Biochemist: Which surface of the target does the binder cover?

Structural biologist: A mostly helical face of a methyl-accepting chemotaxis protein from Rhodococcus, with a few adjoining loop residues.

Biochemist: The target sequence is: MRGGVEGDFGRAAQQIGSAAVSAQLSLQVFADGRNTTAATDTALSDMLEEVDQAVSATADREVDTPDQGTLRAEVLQAANTVTGQIIRGRDIVAGVGEQTELTAVAAELGRTGTELLDLGDRLEAAG

Our starting antibody Fv, numbered sequentially along each chain, is: VH: QVQLVQSGAEVKKPGASVKVSCKAFGYTSTKYFMHWVRQAPGQGLEWVGWIFIKDGFANYAQKFQGRVTMTRDTSISTAYMELSRLRSDDTAVYYCARNTPLIFAMDIWGQGTMVTVSS VL: DIQMTQSPSSVSASVGDRVTIACRASESITSLLNWYQQRPGKAPQLLIYAASSLQSGVPSRFSGSGSGTDFTLTINSLQPEDFATYYCQQSSSLPYTFGGGTKLEIK

Structure prediction before any mutation:
């Protein structure tokens, strides 16, 4: 496990990516009729809490170089992307917005989540 | 209550610099980015950049690179934007705005500071 | 930079009308679109974030929809306080960019 600023940002990226992939799965299970609206809403809200924890840790992490500051901004921007996707999915599950978008939102979560998991792995390894 | 209070209006000549302040109340500013957005008279909104309050690292829109500096003083919960080598087309209202914790939406805005650049 | 195009640039409407404002991004921004209301002489105020989520305290007559590149803001049953300029803004990539605005005027 890499220590330091890049390692901390790698762990945050992995946490956000894991939340995104878990949210993708929750939406897929709901779309298949295999979970309730209430249970899916709870799962998605839990994933938002996981993202919030990673955001707080990333925002609170002091940086020593401009490159580290840029990396922090990139991780926070990716968190913003995942948050928007989860909120959209949760709205659709609750009957707000277009049901036809649910599969697309799940796919976006999967792509974004995988990219973040890959980023986290690289940041953890680069030390 | 959460609010942002900006410094008063400024009149400057071309070539001068201006420094606008933005004081935060009712929240822990070191956990947030502060955005700066400007609006020329009768025109739309233009993002200038942001600063992370805790450590002072900033990103600027390319248009302002080399002319804008964003700073802060965490002891008084105040952010600053300084724009140098002013031109008449820098005449605008300059807003500070706080981001939301999870996404980069600007949920709290200062009242705006009018900067007029005229000869 | 991601360009945001709003239409129409202005609209005249009466109290009680339904109004729809469009915003188009030059590339996909997923659902990372925010809407702001600016009353004359005032700072902008956040209405909607992440395309469709209502900011706390915003009346339910406001709604947002869309993803990818095409987004809309809808105001149902206009009230006198809704006459303002509306801006969309993408938060997908730096620099953040705003649409040109839509001025909503009383007929």
């Amino acid at each position: 496990m890499r220590g330091g600023v890049e390692g901390d940002f790698g762990r945050a990226a992995q946490q956000i990516g894991s939340a995104a992939v878990s949210a993708q799965l929750s939406l897929q299970v709901f779309a298949d009729g295999r979970n309730t609206t209430a249970a899916t809403d709870t799962a998605l809200s839990d994933m938002l809490e996981e993202v919030d924890q990673a955001v707080s840790a990333t925002a609170d992490r002091e940086v020593d170089t401009p490159d580290q500051g840029t990396l922090r901004a990139e991780v926070l921007q990716a968190a913003n992307t995942v948050t928007g996707q989860i909120i959209r999915g949760r709205d659709i599950v609750a009957g707000v917005g277009e049901q036809t978008e649910l599969t697309a939102v799940a796919a976006e979560l999967g792509r974004t989540g995988t990219e973040l998991l890959d980023l986290g792995d690289r940041l953890e390894a680069a030390g | 209550q959460v609010q942002l209070v900006q410094s008063g209006a400024e009149v400057k000549k071309p070539g001068a610099s201006v420094k606008v302040s933005c004081k935060a109340f009712g929240y822990t500013s070191t956990k947030y980015f502060m955005h700066w957005v400007r609006q020329a008279p009768g025109q739309g909104l233009e993002w200038v950049g942001w600063i992370f309050i805790k450590d002072g690292f900033a990103n600027y829109a390319q248009k302002f690179q080399g002319r804008v500096t964003m700073t802060r003083d965490t002891s008084i919960s105040t952010a600053y934007m300084e724009l140098s080598r002013l031109r008449s087309d820098d005449t605008a209202v300059y807003y500070c705005a706080r981001n939301t914790p999870l996404i980069f939406a600007m949920d709290i805005w200062g009242q705006g500071t009018m900067v007029t650049v005229s000869s | 930079d991601i360009q945001m195009t709003q239409s129409p640039s202005s609209v005249s409407a009466s109290v009680g009308d339904r109004v729809t404002i469009a915003c188009r991004a030059s590339e996909s921004i997923t659902s990372l679109l925010n809407w702001y209301q600016q009353r004359p002489g005032k700072a902008p105020q956040l209405l909607i974030y992440a395309a469709s989520s209502l900011q706390s305290g915003v009346p339910s007559r406001f709604s947002g929809s869309g993803s990818g590149t095409d987004f809309t803001l809808t105001i149902n049953s206009l009230q006198p306080e809704d006459f303002a300029t509306y801006y969309c803004q993408q938060s997908s990539s730096l620099p953040y960019t705003f649409g040109g605005g839509t001025k909503l005027e009383i007929k």

Structural biologist: All structures and outcomes here are computed predictions, so real binding may differ.

Biochemist: The starting design is our template. What does L to F at position 102 of VH do?

Structural biologist: It is predicted to weaken binding. Neither design settles reliably on the target, so contacts cannot explain this CDR-H3 result.

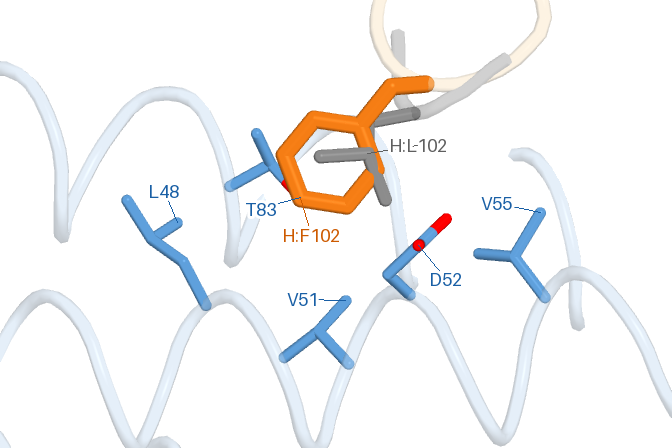
L to F at VH position 102, with the old side chain gray, the new one orange, and target residues including V51, V55 and T83 blue. Only one of the repeated predictions is pictured each time, with dashes for its possible hydrogen bonds; the text follows the consensus of the predictions, so the two can differ.

Biochemist: And T to S at position 30 of VL?

Structural biologist: That is expected to enhance affinity, and the variant becomes the template. The Fv now has a credible placement, with this CDR-L1 serine brushing target Q85 and E108. Losing a methyl group may ease the fit, though such light contact explains little.

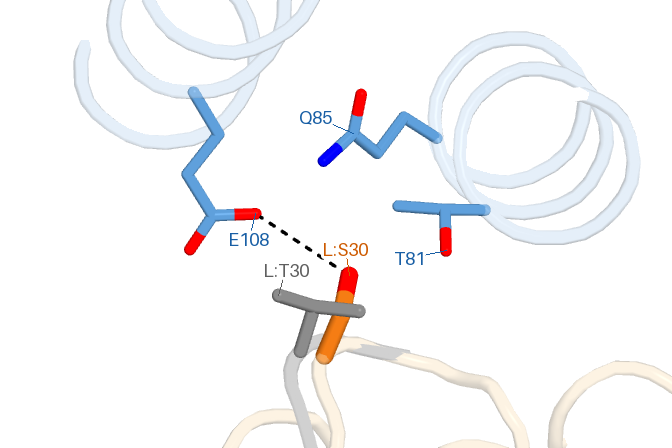
T to S at VL position 30, with target T81, Q85 and E108.

Biochemist: What about F to S at position 104 of VH?

Structural biologist: The modelled interaction gets weaker, so phenylalanine stays. Its ring, in CDR-H3, rests against target L76, Q77 and N80. With serine the placement becomes uncertain, probably because a small polar group cannot cover that stretch of helix.

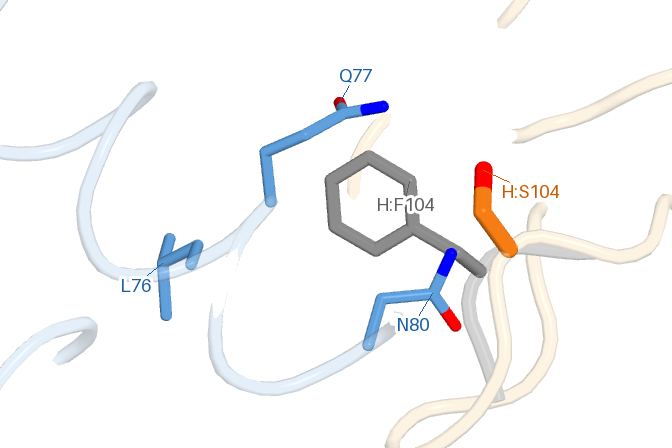
F to S at VH position 104, with target L76, Q77 and N80.

Biochemist: How does S to D at position 91 of VL fare?

Structural biologist: It is predicted to strengthen binding greatly and joins the template. The CDR-L3 serine hydrogen-bonds to target N80 through its backbone. Aspartate keeps that bond, adding a backbone bond to target Q77 and a side-chain bond to N80, whose amide suits a carboxylate.

This may seat the whole Fv better. VH F52 gains contact with target L76, VL A50 with target I87, and VL S31 bonds to the backbone of target G84, although VH F57 leaves target V63 and VL L32 leaves target N80.

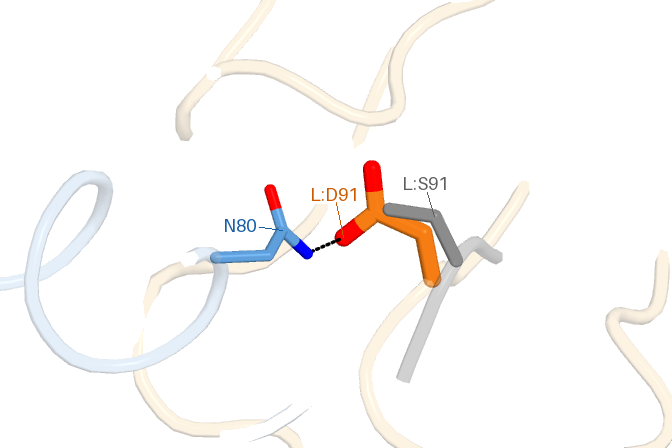
S to D at VL position 91, with target N80.

Biochemist: Suppose VH takes K to D at position 31, F to Y at position 57 and I to V at position 103?

Structural biologist: Predicted affinity is about the same, and the template stands. VH position 31 trades a salt bridge with target D60 for a like-charge approach, but now touches target A59, as does VH K54. Either ring at VH position 57 covers target G69, T70 and A73, and VH position 103 still grazes target N80 and T83. Gains and losses may cancel.

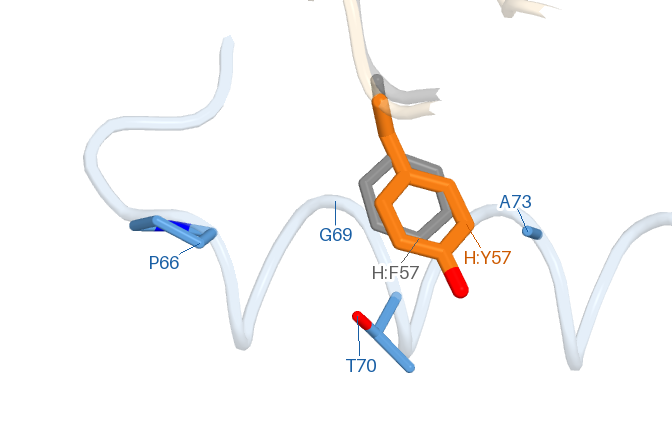
F to Y at VH position 57, with target P66, G69, T70 and A73.

Biochemist: What of F to I at position 57 of VH, with S to Y at position 92 and L to P at position 94 of VL?

Structural biologist: This variant is expected to be a stronger binder, and all three edits enter the template. In CDR-H2, isoleucine keeps target G69 and exchanges T70 and A73 for P66, a suitably nonpolar partner. VL Y92 retains the backbone bond to target Q77 and adds packing against T81. VL P94 skims target Q77, where leucine has no lasting contact, and VL L32 regains target N80. No single edit can take the credit.

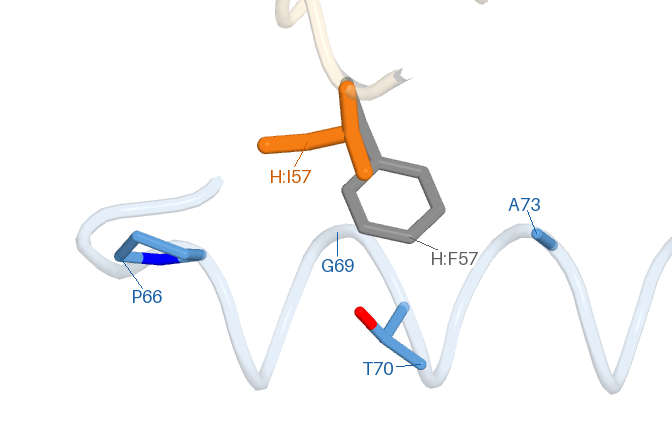
F to I at VH position 57, with target P66, G69, T70 and A73.

Biochemist: And L to V at position 102 of VH, with A to N at position 50 and D to I at position 91 of VL?

Structural biologist: Together they are expected to reduce affinity sharply, so none is kept. VH L102 lies against target V51, D52, V55 and T83; the shorter valine instead makes a backbone bond to target N80. VL N50 bonds to the backbone of that same residue, replacing alanine's packing against target G84 and I87. VL I91 keeps the bond to target Q77 but loses those to N80. The Fv shifts too, making the causes hard to separate.

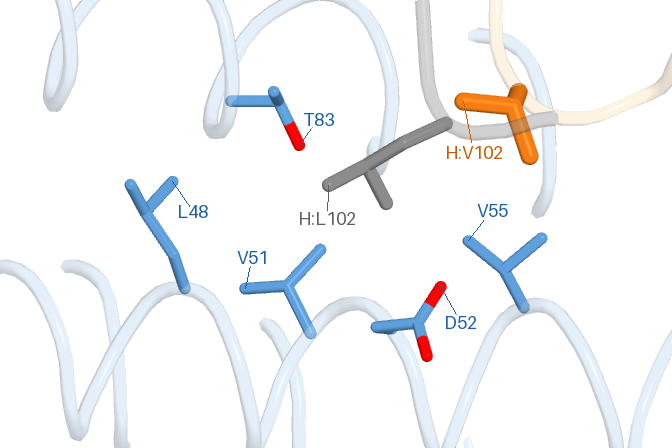
L to V at VH position 102, with target V51, D52, V55 and T83.

Biochemist: How about K to Y at position 31 and I to D at position 57 of VH, with P to Y at position 94 of VL?

Structural biologist: The modelled interaction gets much weaker, leaving the template unchanged. VH K31 and VL P94 only brush the target, whereas VH I57 sits against target P66 and G69. A charge may suit that nonpolar patch poorly, but the variant has no dependable placement to confirm it.

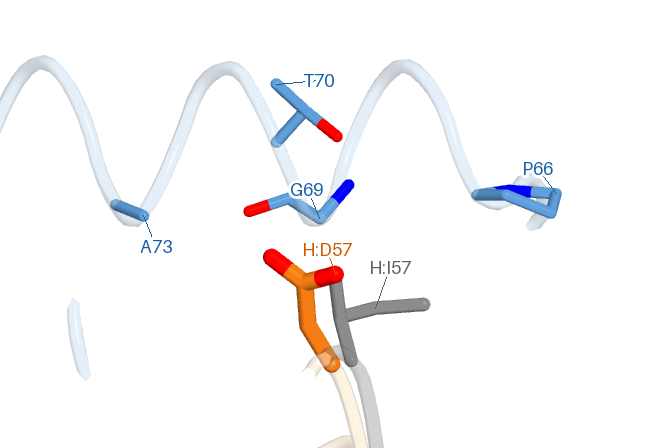
I to D at VH position 57, overlaid on the template's pose, with target P66 and G69.

Biochemist: What happens with T to S at position 30 and D to A at position 55 of VH, plus S to D at position 52 of VL?

Structural biologist: They are predicted to weaken binding greatly and are dropped. In the template, VH T30 has no stable partner, VH D55 forms a salt bridge with target R72, and VL S52 hydrogen-bonds to target R88 and D91. The variant's placement is uncertain, but alanine cannot form that bridge, and the new aspartate might repel target D91.

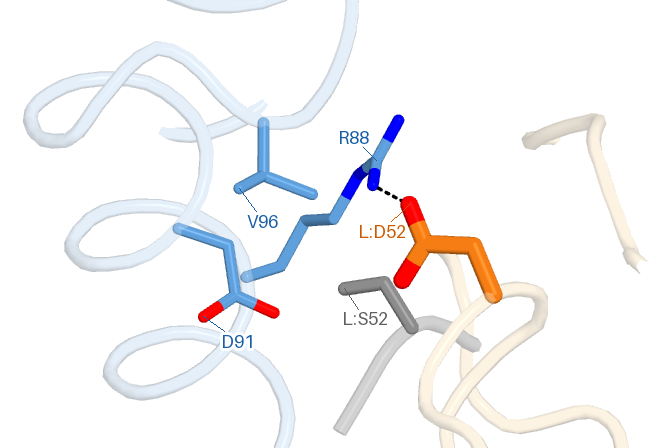
S to D at VL position 52, with target R88, D91 and V96.

Biochemist: And L to H at position 102 of VH, with Y to D at position 49 and A to Q at position 51 of VL?

Structural biologist: That variant is expected to be a far weaker binder, so the template holds. Histidine hydrogen-bonds to target D52 and S56 but gives up leucine's contacts with V51 and T83. VL framework position 49 loses its faint touch on target I87, while VL position 51 goes from grazing target R88 to lying against T83 and I87. VH F104 also loses its backbone bond to target N80. The new contacts apparently cannot repay the losses.

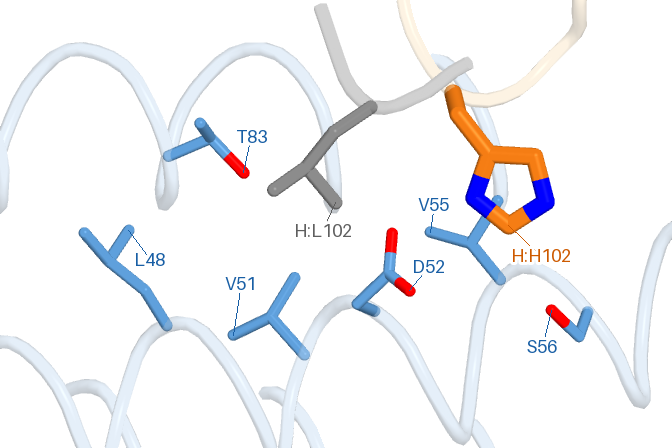
L to H at VH position 102, with target V51, D52, V55 and S56.

Biochemist: What does I to K at position 103 of VH do?

Structural biologist: Modelled binding is essentially unchanged, and isoleucine stays. It only skims target N80, T83 and I87, and lysine skims just N80, so this side chain probably contributes little. Elsewhere, VH K31 gains packing against target A59 and D60.

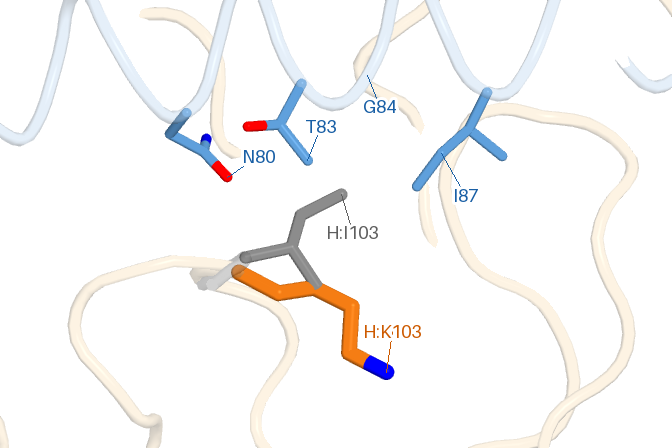
I to K at VH position 103, with target N80, T83 and I87.

Biochemist: And S to W at position 52 of VL?

Structural biologist: It is expected to reduce affinity, so we keep serine. Tryptophan in this CDR-L2 site spreads over target R88, V96 and G97 but forfeits the hydroxyl's bonds to R88 and D91. Its bulk may also unsettle VL, whose S30, A50 and Y92 lose contacts with target Q85, I87 and T81, respectively.

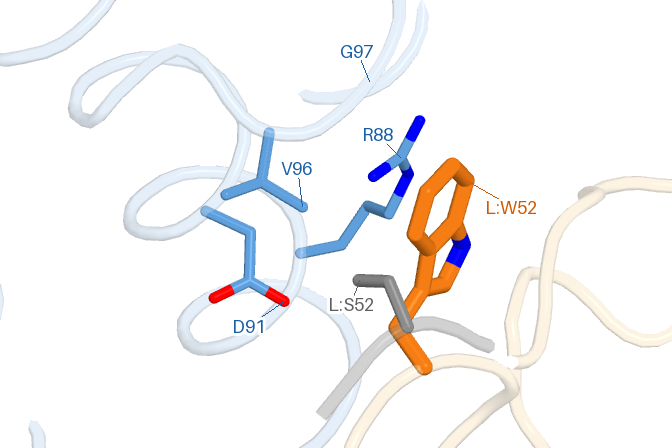
S to W at VL position 52, with target R88, D91, V96 and G97.

Biochemist: What about D to S at position 55 and I to V at position 103 of VH, with Y to L at position 92 of VL?

Structural biologist: The modelled interaction gets far weaker, and the template stands. The salt bridge from VH position 55 to target R72 dwindles to a light touch, and VH K54 loses its bridge to target E62. VL L92 keeps the backbone bond to target Q77 but not the packing against T81, while VH V103 moves closer to target T83. The lost bridges are plausible causes, though neither is tested alone.

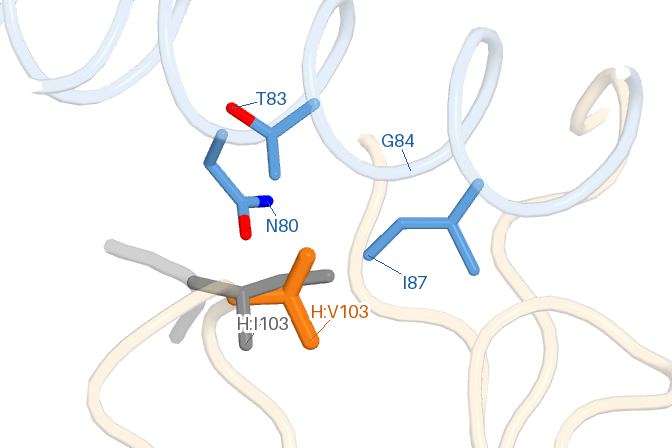
I to V at VH position 103, with target N80, T83 and I87.

Biochemist: Suppose we combine F to L at position 52 of VH with S to Y at position 52 and Y to S at position 96 of VL?

Structural biologist: A large reduction in affinity is expected, so nothing carries forward. VH position 52 keeps target R72 but loses A59. VL Y52 bonds to target R88 and E101 and reaches V96 and G97, yet lacks serine's bond to target D91. VL S96 seems too short to replace the tyrosine's hydrogen bond and packing with target Q77.

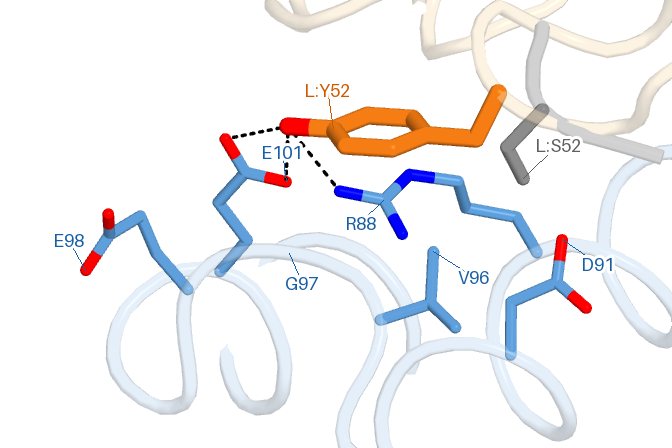
S to Y at VL position 52, with target R88, D91, V96 and E101.

Biochemist: And D to M at position 55 and F to I at position 104 of VH, with L to Y at position 32 of VL?

Structural biologist: This is expected to be a much weaker binder and is set aside. No reliable arrangement emerges. Methionine cannot form aspartate's bridge to target R72, isoleucine lacks the ring covering target L76, Q77 and N80, and tyrosine may crowd leucine's place against target N80 and T81.

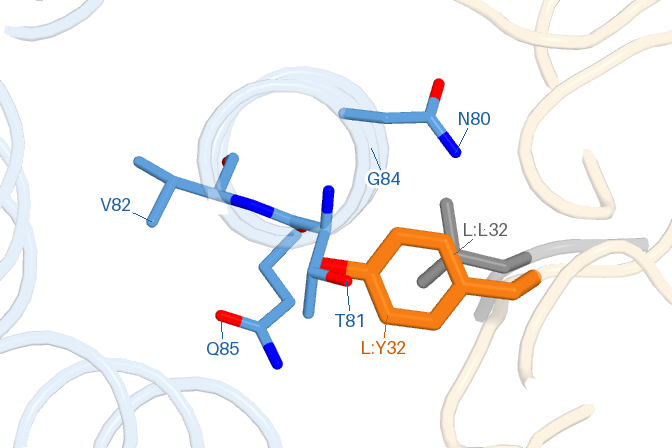
L to Y at VL position 32, overlaid on the template's pose, with target N80, T81 and G84.

Biochemist: Which design comes out best overall?

Structural biologist: The template carrying VH I57 and VL S30, D91, Y92 and P94, which is predicted to bind far more strongly than the start, with a confidently modelled interface.

Its sequence is: VH: QVQLVQSGAEVKKPGASVKVSCKAFGYTSTKYFMHWVRQAPGQGLEWVGWIFIKDGIANYAQKFQGRVTMTRDTSISTAYMELSRLRSDDTAVYYCARNTPLIFAMDIWGQGTMVTVSS VL: DIQMTQSPSSVSASVGDRVTIACRASESISSLLNWYQQRPGKAPQLLIYAASSLQSGVPSRFSGSGSGTDFTLTINSLQPEDFATYYCQQDYSPPYTFGGGTKLEIK

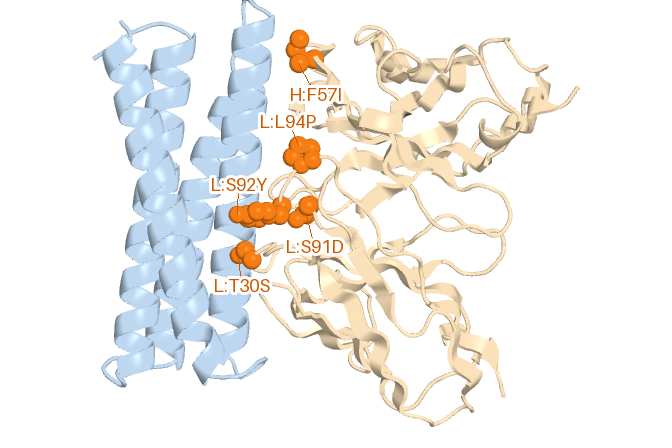
The final complex, with the target pale blue, the binder pale orange and side chains that differ from the start as orange spheres.

Biochemist: So what does this target want from a binder?

Structural biologist: The predictions favor hydrogen bonds and packing around target Q77 and N80: aspartate at VL position 91, with aromatic rings at VH position 104 and VL positions 92 and 96. They favor small hydroxyl side chains at VL position 30, by target Q85 and E108, and VL position 52, by target R88 and D91. Aliphatic side chains appear to suit VH position 102, against target V51 and V55, and VH position 57, against target P66. VH K54 and D55 supply opposite charges for target E62 and R72, while VH position 103 tolerates change.

They disfavor replacing VH F104 with serine or VL S52 with something bulky. Less certainly, since those edits come in groups, they argue against removing the charge of VH D55 or placing aspartate at VH position 57 or VL position 52.